# Reading a nanobody interface through its mutants

Target, a DUF1330 domain-containing protein from an Acidimicrobiales bacterium: MSTHVLVRYEIIDESAYQRYLELAGPTLAPHGGSLVAKGTETHHFEGGDSLSNFALLEFPNPDAAKAWYASDSYAEAKNARNGAGMMTLSIVES

Starting binder, a nanobody (VHH): QVQLQESGGGLVQAGGSLRLSCAASGSDVSNKLMGWYRQAPGKQREFVAISPGDMTQYAGSVKGRFTISRDNAKNTVYLQMNSLEPEDTAVYYCNVKFNGELYWGQGTQVTVSA

The two are predicted to dock like this:
């Protein structure tokens, strides 16, 4: 069973977000993580909130995802993300 | 299609308080991502606060002193600024992300004297 992290986000500062991506992307592989899918909502059939984008990350297990999130290298990316927009991240099961 | 108008800026002594308002017109922004940014002369624009409600973020330099809030009935977002310091002197801008577009107000000047 794979572990997934659902990221929901909205961008206000494009250059700050790009800086976050440059820092965050390399942090995944050391923890066995990878990007599986991403996308943007283009139409609302029902509901919705202020977060129109998603990314789906995959890790070998929940402990790997938690270790990644708590890592010093990801902490650097989190600092760069401050003010870039809004982001939520959660471990999800399928 | 959204216009933003900031108000509430002015001159205040260090240690004082101000409340900025950002009134939105043209569209209902009650469920949209809104924020406050500031720019001091000769410096890059910097992040101050971003809402929606439960996921509020603050810049480290203002955390604990500034509070962002909303009044959806007035289509308005606020920035309560307490314990102001001379380093808070800047033009404060509000913004909103609406239908994929980022809209900014014209700004309001905040000046904090020693």
């Amino acid at each position: 069973m794979s572990t997934h992290v659902l990221v929901r986000y909205e961008i206000i500062d494009e250059s700050a977000y790009q800086r976050y991506l440059e820092l965050a992307g390399p942090t995944l592989a050391p923890h066995g993580g990878s990007l599986v899918a991403k996308g943007t909502e283009t139409h609302h059939f029902e509901g919705g909130d202020s977060l129109s984008n998603f990314a789906l990350l995959e890790f070998p297990n929940p402990d790997a995802a938690k270790a990644w999130y708590a890592s010093d290298s990801y902490a650097e990316a989190k600092n760069a993300r401050n003010g870039a927009g809004m982001m939520t991240l959660s471990i999800v099961e399928s | 299609q959204v216009q933003l108008q900031e108000s509430g800026g002015g001159l205040v002594q260090a240690g004082g308080s101000l409340r900025l308002s950002c009134a939105a017109s043209g569209s209902d922004v009650s469920n949209k991502l809104m924020g406050w940014y500031r720019q001091a002369p000769g410096k890059q624009r910097e992040f101050v606060a971003i809402s929606p409600g439960d996921m509020t973020q603050y810049a480290g330099s203002v955390k604990g002193r500034f509070t962002i809030s909303r009044d959806n009935a007035k289509n308005t977002v606020y920035l309560q600024m307490n314990s102001l310091e001379p380093e808070d002197t800047a033009v404060y801008y509000c913004n909103v992300k609406f239908n994929g577009e980022l809209y900014w107000g014209q700004g309001t000047q905040v000046t904090v004297s020693a």

The site combines the target's strand residues Glu10, Ile11, Gly85 and Met86 with loop residues Ile12, Leu51, Asn82 and Gly83. The nanobody meets it with all three CDR loops and with framework residues Tyr37 and Phe47. Numbering runs sequentially along each chain, without an antibody scheme.

Every structure and binding effect here is computed, and none is measured. Each mutant is built on and compared with the current lead, initially the starting binder.

## 1. Asn31Pro/Met55Leu

A colleague thinks Asn31Pro/Met55Leu binds more poorly than the current lead. Is that so?

Result: Yes, predicted binding is weaker, and the lead stays.

In the lead, CDR1's Asn31 grazes the target's Asp49 and Ser50, while CDR2's Met55 packs against its Leu51 and Met86. The mutant cannot be placed reliably. Proline may strain CDR1, or branched leucine may fit poorly, but the two effects cannot be separated.

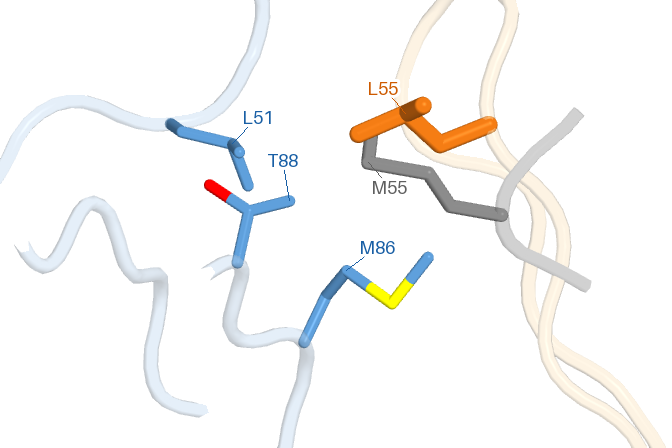
Met55Leu beside target Leu51, Met86 and Thr88, with the old side chain gray, the new one orange and target residues blue. Each close-up shows one of several predicted models, with close polar atoms joined by dashes; the text goes by what most predictions agree on, which may be fewer bonds.

## 2. Gly100Arg

Does Gly100Arg make the binder stickier?

Result: No, it is predicted to be about equally sticky and is not kept.

Gly100 in CDR3 has no lasting contact with the target. Arginine reaches the target's Thr40, but this added packing apparently contributes little.

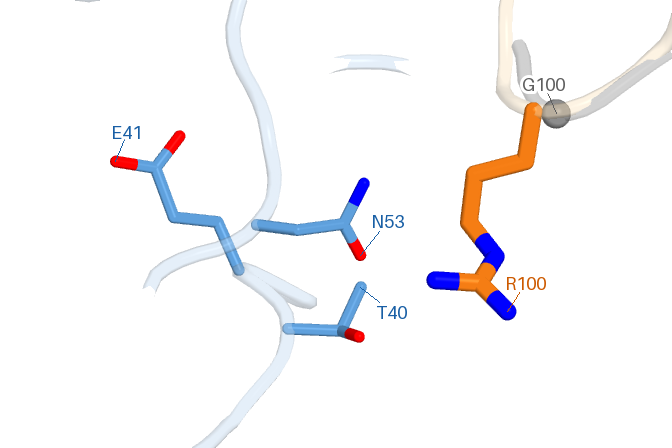
Gly100Arg near target Thr40, Glu41 and Asn53.

## 3. Lys32Tyr/Leu102Pro

Which direction does binding move with Lys32Tyr/Leu102Pro?

Result: Downward, in the prediction, so the lead is unchanged.

CDR1's Lys32 only brushes the target's Ser50, whereas CDR3's Leu102 rests on its Ile12. No dependable binding position emerges for the mutant. Proline could distort CDR3 and spoil that hydrophobic contact, though the bulky tyrosine may also be responsible.

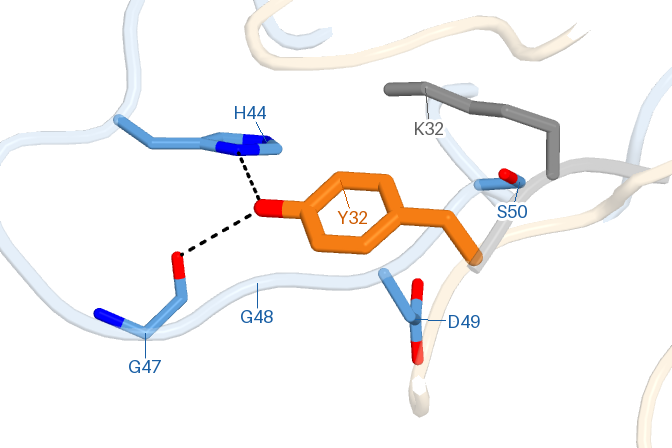
Lys32Tyr near target Gly48, Asp49 and Ser50.

## 4. Ile50Tyr/Met55Val

Is binding better after Ile50Tyr/Met55Val, or not?

Result: It is computed to be worse, and both mutations are dropped.

CDR2's Ile50 lies against the target's Ile12, Gly83 and Gly85, and the mutant's placement is uncertain. Glycines let a partner approach the backbone closely, perhaps leaving too little room for tyrosine. Valine at 55 may also fall short of the target's Leu51 and Met86.

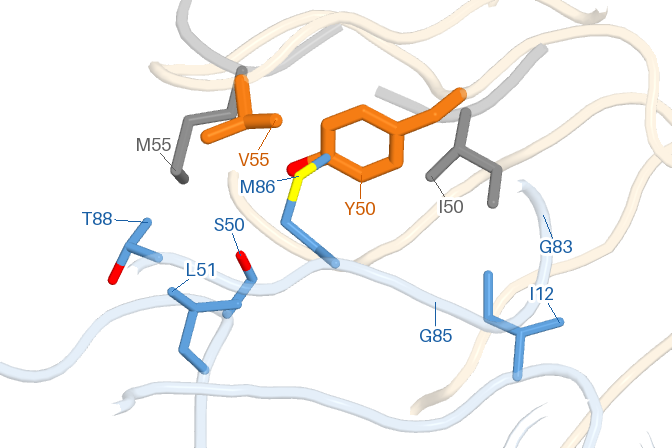
Ile50Tyr/Met55Val laid onto the earlier design's pose, near target Ile12, Leu51, Gly83, Gly85 and Met86.

## 5. Asn31Tyr/Tyr58Leu

Is a colleague right to expect poorer binding from Asn31Tyr/Tyr58Leu?

Result: Yes, modelled binding falls, and the lead stands.

Both original residues are peripheral: Asn31 skims the target's Asp49 and Ser50, and CDR2's Tyr58 skims its Asn82. Such light contacts do not explain why the mutant has no convincing bound arrangement.

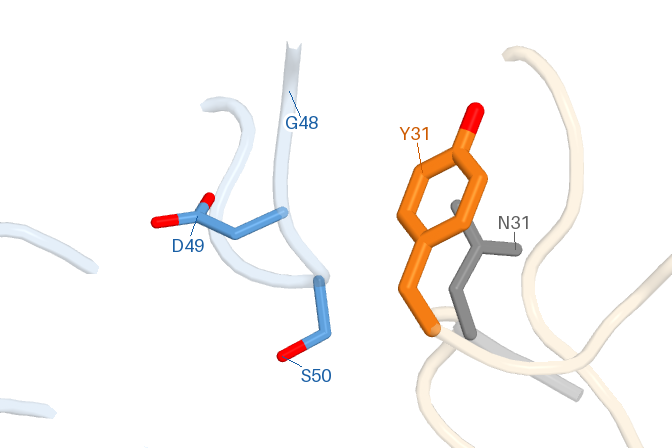
Asn31Tyr near target Gly48, Asp49 and Ser50.

## 6. Ser30Glu/Met55Gln

Does Ser30Glu/Met55Gln make the binder stickier?

Result: No, expected stickiness is about the same, and neither mutation is kept.

CDR1 position 30 makes no stable contact as serine or glutamate. Gln55 keeps methionine's packing on the target's Met86 but loses Leu51, and the binder's Ile50 leaves Gly85. Position 55 seems to tolerate a polar side chain that is long and flexible.

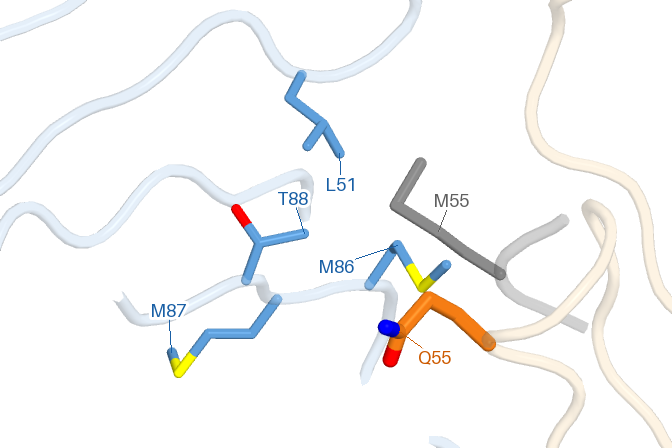
Met55Gln near target Leu51, Met86 and Thr88.

## 7. Pro52Phe

Which way does binding move with Pro52Phe?

Result: Sharply upward, by prediction. This mutant becomes the current lead.

CDR2's Pro52 hardly reaches the target's Ser50 and Met86. Phenylalanine packs against both, and against Asp49 and Leu51. The ring probably fills an underused space beside hydrophobic side chains, and removing proline may also free the loop to settle.

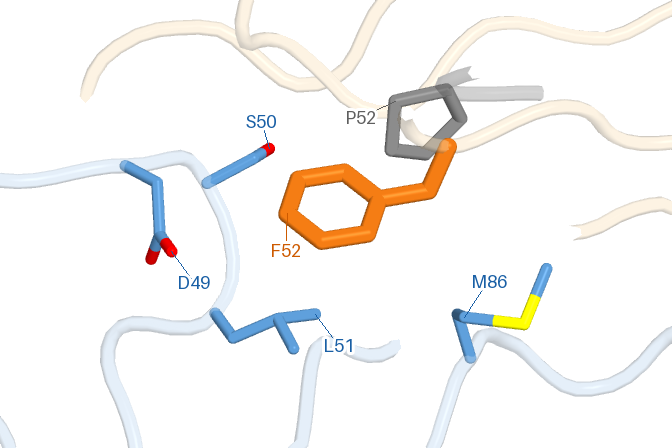
Pro52Phe beside target Asp49, Ser50, Leu51 and Met86.

## 8. Met55Arg

Is binding better after Met55Arg, or not?

Result: No, predicted binding is essentially unchanged, so Met55 stays.

In this lead, Met55 packs on the target's Met86 and Thr88. Arginine keeps Met86 and trades Thr88 for a hydrogen bond to the backbone of Met87. As with glutamine, a long, flexible side chain appears sufficient.

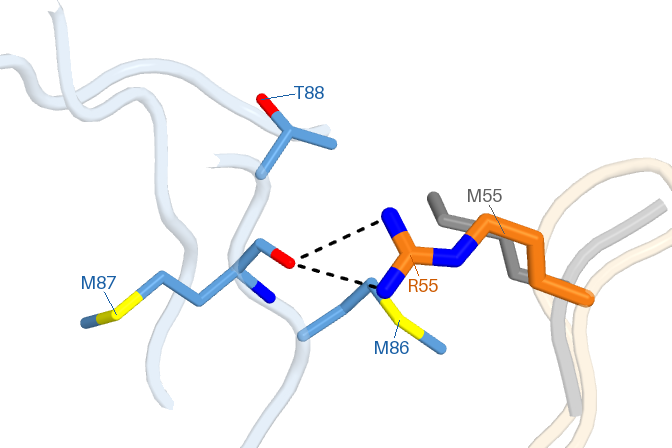
Met55Arg near target Met86, Met87 and Thr88.

## 9. Asn31Tyr/Gln57Asn

A colleague suspects that Asn31Tyr/Gln57Asn weakens binding. Do you agree?

Result: Yes, computed binding is far weaker, and the lead is retained.

The lead's Asn31 shares a backbone-to-backbone hydrogen bond with the target's Ser50. CDR2's Gln57 hydrogen-bonds to the backbone of target Gly83 and Gly85 and packs on Met86. The mutant finds no trustworthy fit. Asparagine, one carbon shorter, may fail to reach those glycines, but Tyr31 also appears in weakened mutant 5 and could share the blame.

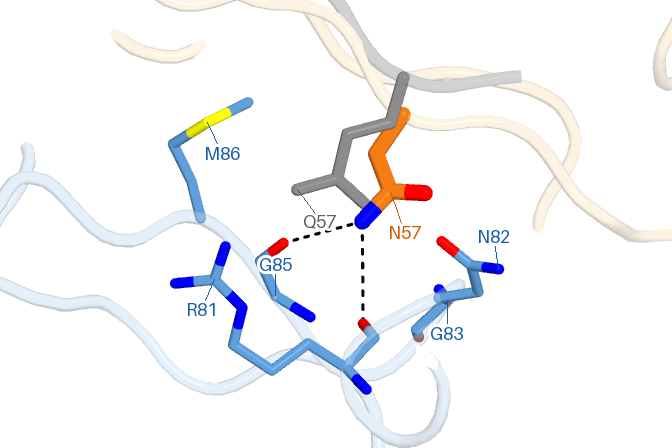
Gln57Asn near target Asn82, Gly83, Gly85 and Met86.

## 10. Ile50Met/Phe52Val

Does Ile50Met/Phe52Val make the binder stickier?

Result: Yes, it is modelled as stickier, and both mutations enter the current lead.

Ile50 touches the target's Ile12 and Gly83; methionine extends this to Gly85 and Met86. Valine at 52 keeps only Met86 of phenylalanine's partners. Flexible methionine may follow the glycine-rich surface well enough to offset the smaller neighbour, although neither mutation is tested alone.

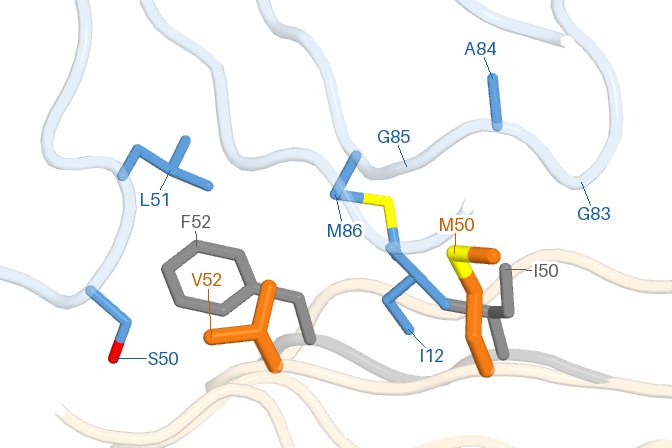
Ile50Met/Phe52Val near target Ile12, Leu51, Gly83, Gly85 and Met86.

## 11. Lys32Arg

Which direction does binding take with Lys32Arg?

Result: Neither; the prediction stays flat, and Lys32 remains.

Lysine's faint contact with the target's Ser50 disappears with arginine. The binder's Phe47 also loses target Asn82, and its Met50 loses Ile12. The swap preserves charge at the rim of the site, and these shifts seem to cost little.

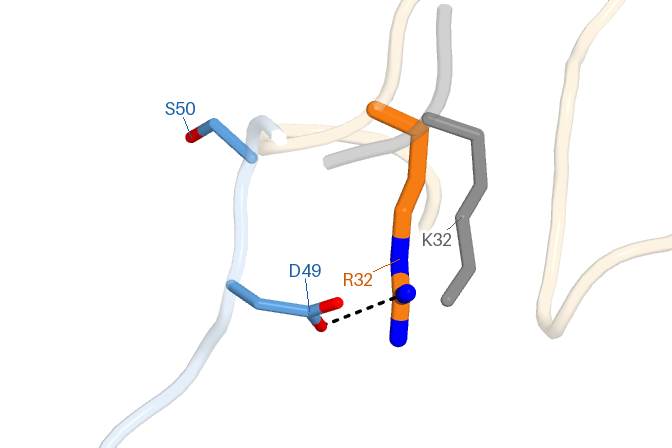
Lys32Arg near target Asp49 and Ser50.

## 12. Val52Phe/Gly100Arg

Is binding better after Val52Phe/Gly100Arg, or not?

Result: No, it is expected to be comparable, and the lead holds.

Phe52 adds the target's Asp49, Ser50 and Leu51 to valine's Met86 contact, and Arg100 reaches target Ser52. The binder's Asn31 gains contacts along target Gly48 to Ser50, but its Tyr37 loses both Ile12 packing and the Gly83 hydrogen bond. Gains on one side may cancel losses on the other.

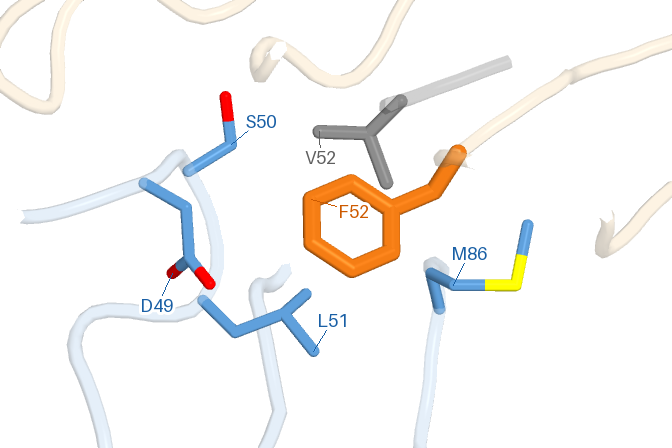
Val52Phe beside target Asp49, Ser50, Leu51 and Met86.

## 13. Leu33Ile

Does Leu33Ile bind more poorly, as a colleague believes?

Result: No, predicted binding is comparable. Leu33 is kept.

Either isomer at this CDR1 position packs on the target's Glu10, Ile12 and Met86. The binder's Lys97 gains Ile12, while Tyr37 loses Ile12 and Gly83, and Phe47 loses Asn82. Hydrophobic bulk seems to matter more here than the branch position.

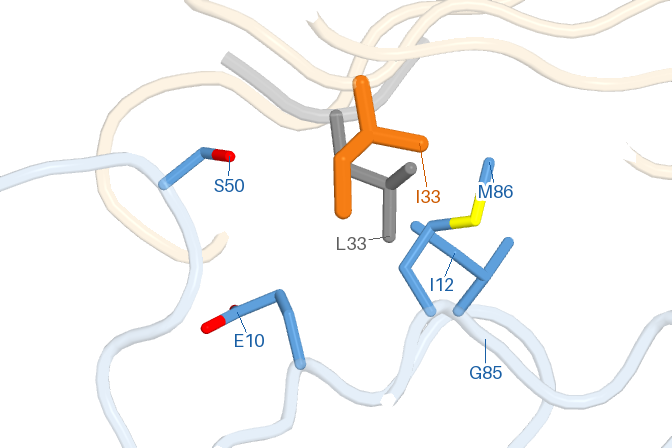
Leu33Ile beside target Glu10, Ile12 and Met86.

## 14. Gly100Arg/Leu102Val

Does Gly100Arg/Leu102Val make the binder stickier?

Result: Yes, it is computed to be stickier and becomes the current lead.

Arg100 brushes the target's Thr40 and Thr42, which glycine does not, and Val102 keeps leucine's packing on Ile12. The binder's Leu33 gains target Gly85, while Met50 loses Ile12. Arg100 brings no benefit in mutants 2 and 12, hinting that compact valine, or the pairing, seats CDR3 better. Valine is never tested alone, however.

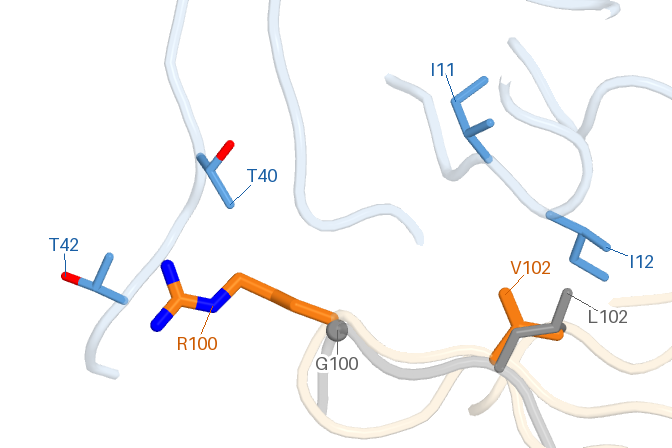
Gly100Arg/Leu102Val near target Ile11, Ile12, Thr40 and Thr42.

## 15. Lys32Arg/Val52Phe

Which way does binding move with Lys32Arg/Val52Phe?

Result: Steeply downward, in the model, so neither mutation is carried forward.

Arg32 grazes the target's Asp49 and Ser50, where lysine now has no firm contact. Phe52 keeps valine's Met86 contact and exchanges Ser50 for Asp49 and Leu51. Elsewhere, the binder's Gln57 gains target Met86, its Tyr58 backbone hydrogen-bonds to Asn82, and its Asn95 loses Ile12.

These contacts do not explain so large a drop. Both mutations are tolerated in earlier backgrounds, so perhaps together they crowd the same target loop.

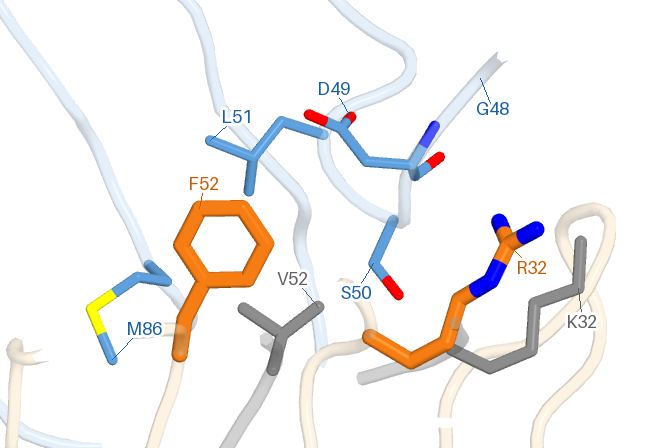
Lys32Arg/Val52Phe near target Asp49, Ser50, Leu51 and Met86.

## 16. Lys97Met

Is binding better after Lys97Met, or not?

Result: No, it is predicted to be worse, and Lys97 stays.

CDR3's Lys97 packs on the target's Glu10, forms a salt bridge with it and hydrogen-bonds to the backbone of Ile11. Methionine packs on Glu10 and Ile12 but, lacking the charged amine, makes neither polar interaction. That loss probably outweighs the added packing, including the binder's Gln57 on target Met86.

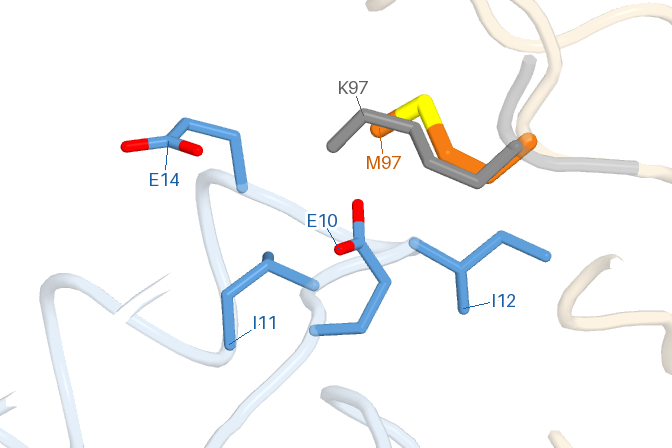
Lys97Met near target Glu10, Ile11 and Ile12.

## What this target wants

The best design is mutant 14, which carries Ile50Met/Pro52Val/Gly100Arg/Leu102Val relative to the start. It has a confidently modelled interface and is predicted to bind far better than the starting binder.

Final sequence: QVQLQESGGGLVQAGGSLRLSCAASGSDVSNKLMGWYRQAPGKQREFVAMSVGDMTQYAGSVKGRFTISRDNAKNTVYLQMNSLEPEDTAVYYCNVKFNREVYWGQGTQVTVSA

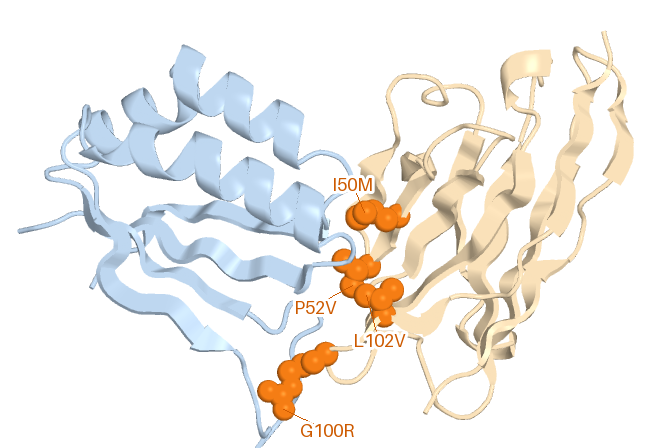
The final complex, with the target pale blue, the binder pale orange and side chains that differ from the start as orange spheres.

The predictions favor hydrophobic cover for the target's Ile12, Met86 and neighbouring glycines. On the binder, that means leucine or isoleucine at 33, methionine at 50 paired with valine at 52, and valine at 102 in the company of Arg100. Phenylalanine at 52 is far better than proline, but its value depends on its neighbours. Framework Tyr37 and Phe47, never mutated here, cover target Ile12, Asn82 and Gly83.

They also favor polar groups that reach specific partners. The clearest is the binder's Lys97, which engages target Glu10 and the Ile11 backbone. Less certainly, Gln57 is worth keeping for the backbone of target Gly83 and Gly85, and Asn31 for Ser50. Position 55 accepts long, flexible methionine, glutamine or arginine against target Met86.

The predictions argue against replacing Lys97 with methionine or combining Arg32 with Phe52. Proline at 31 or 102, tyrosine at 31, 32 or 50, leucine or valine at 55, asparagine at 57 and leucine at 58 also warrant caution, although each appears only in double mutants, where blame cannot be assigned.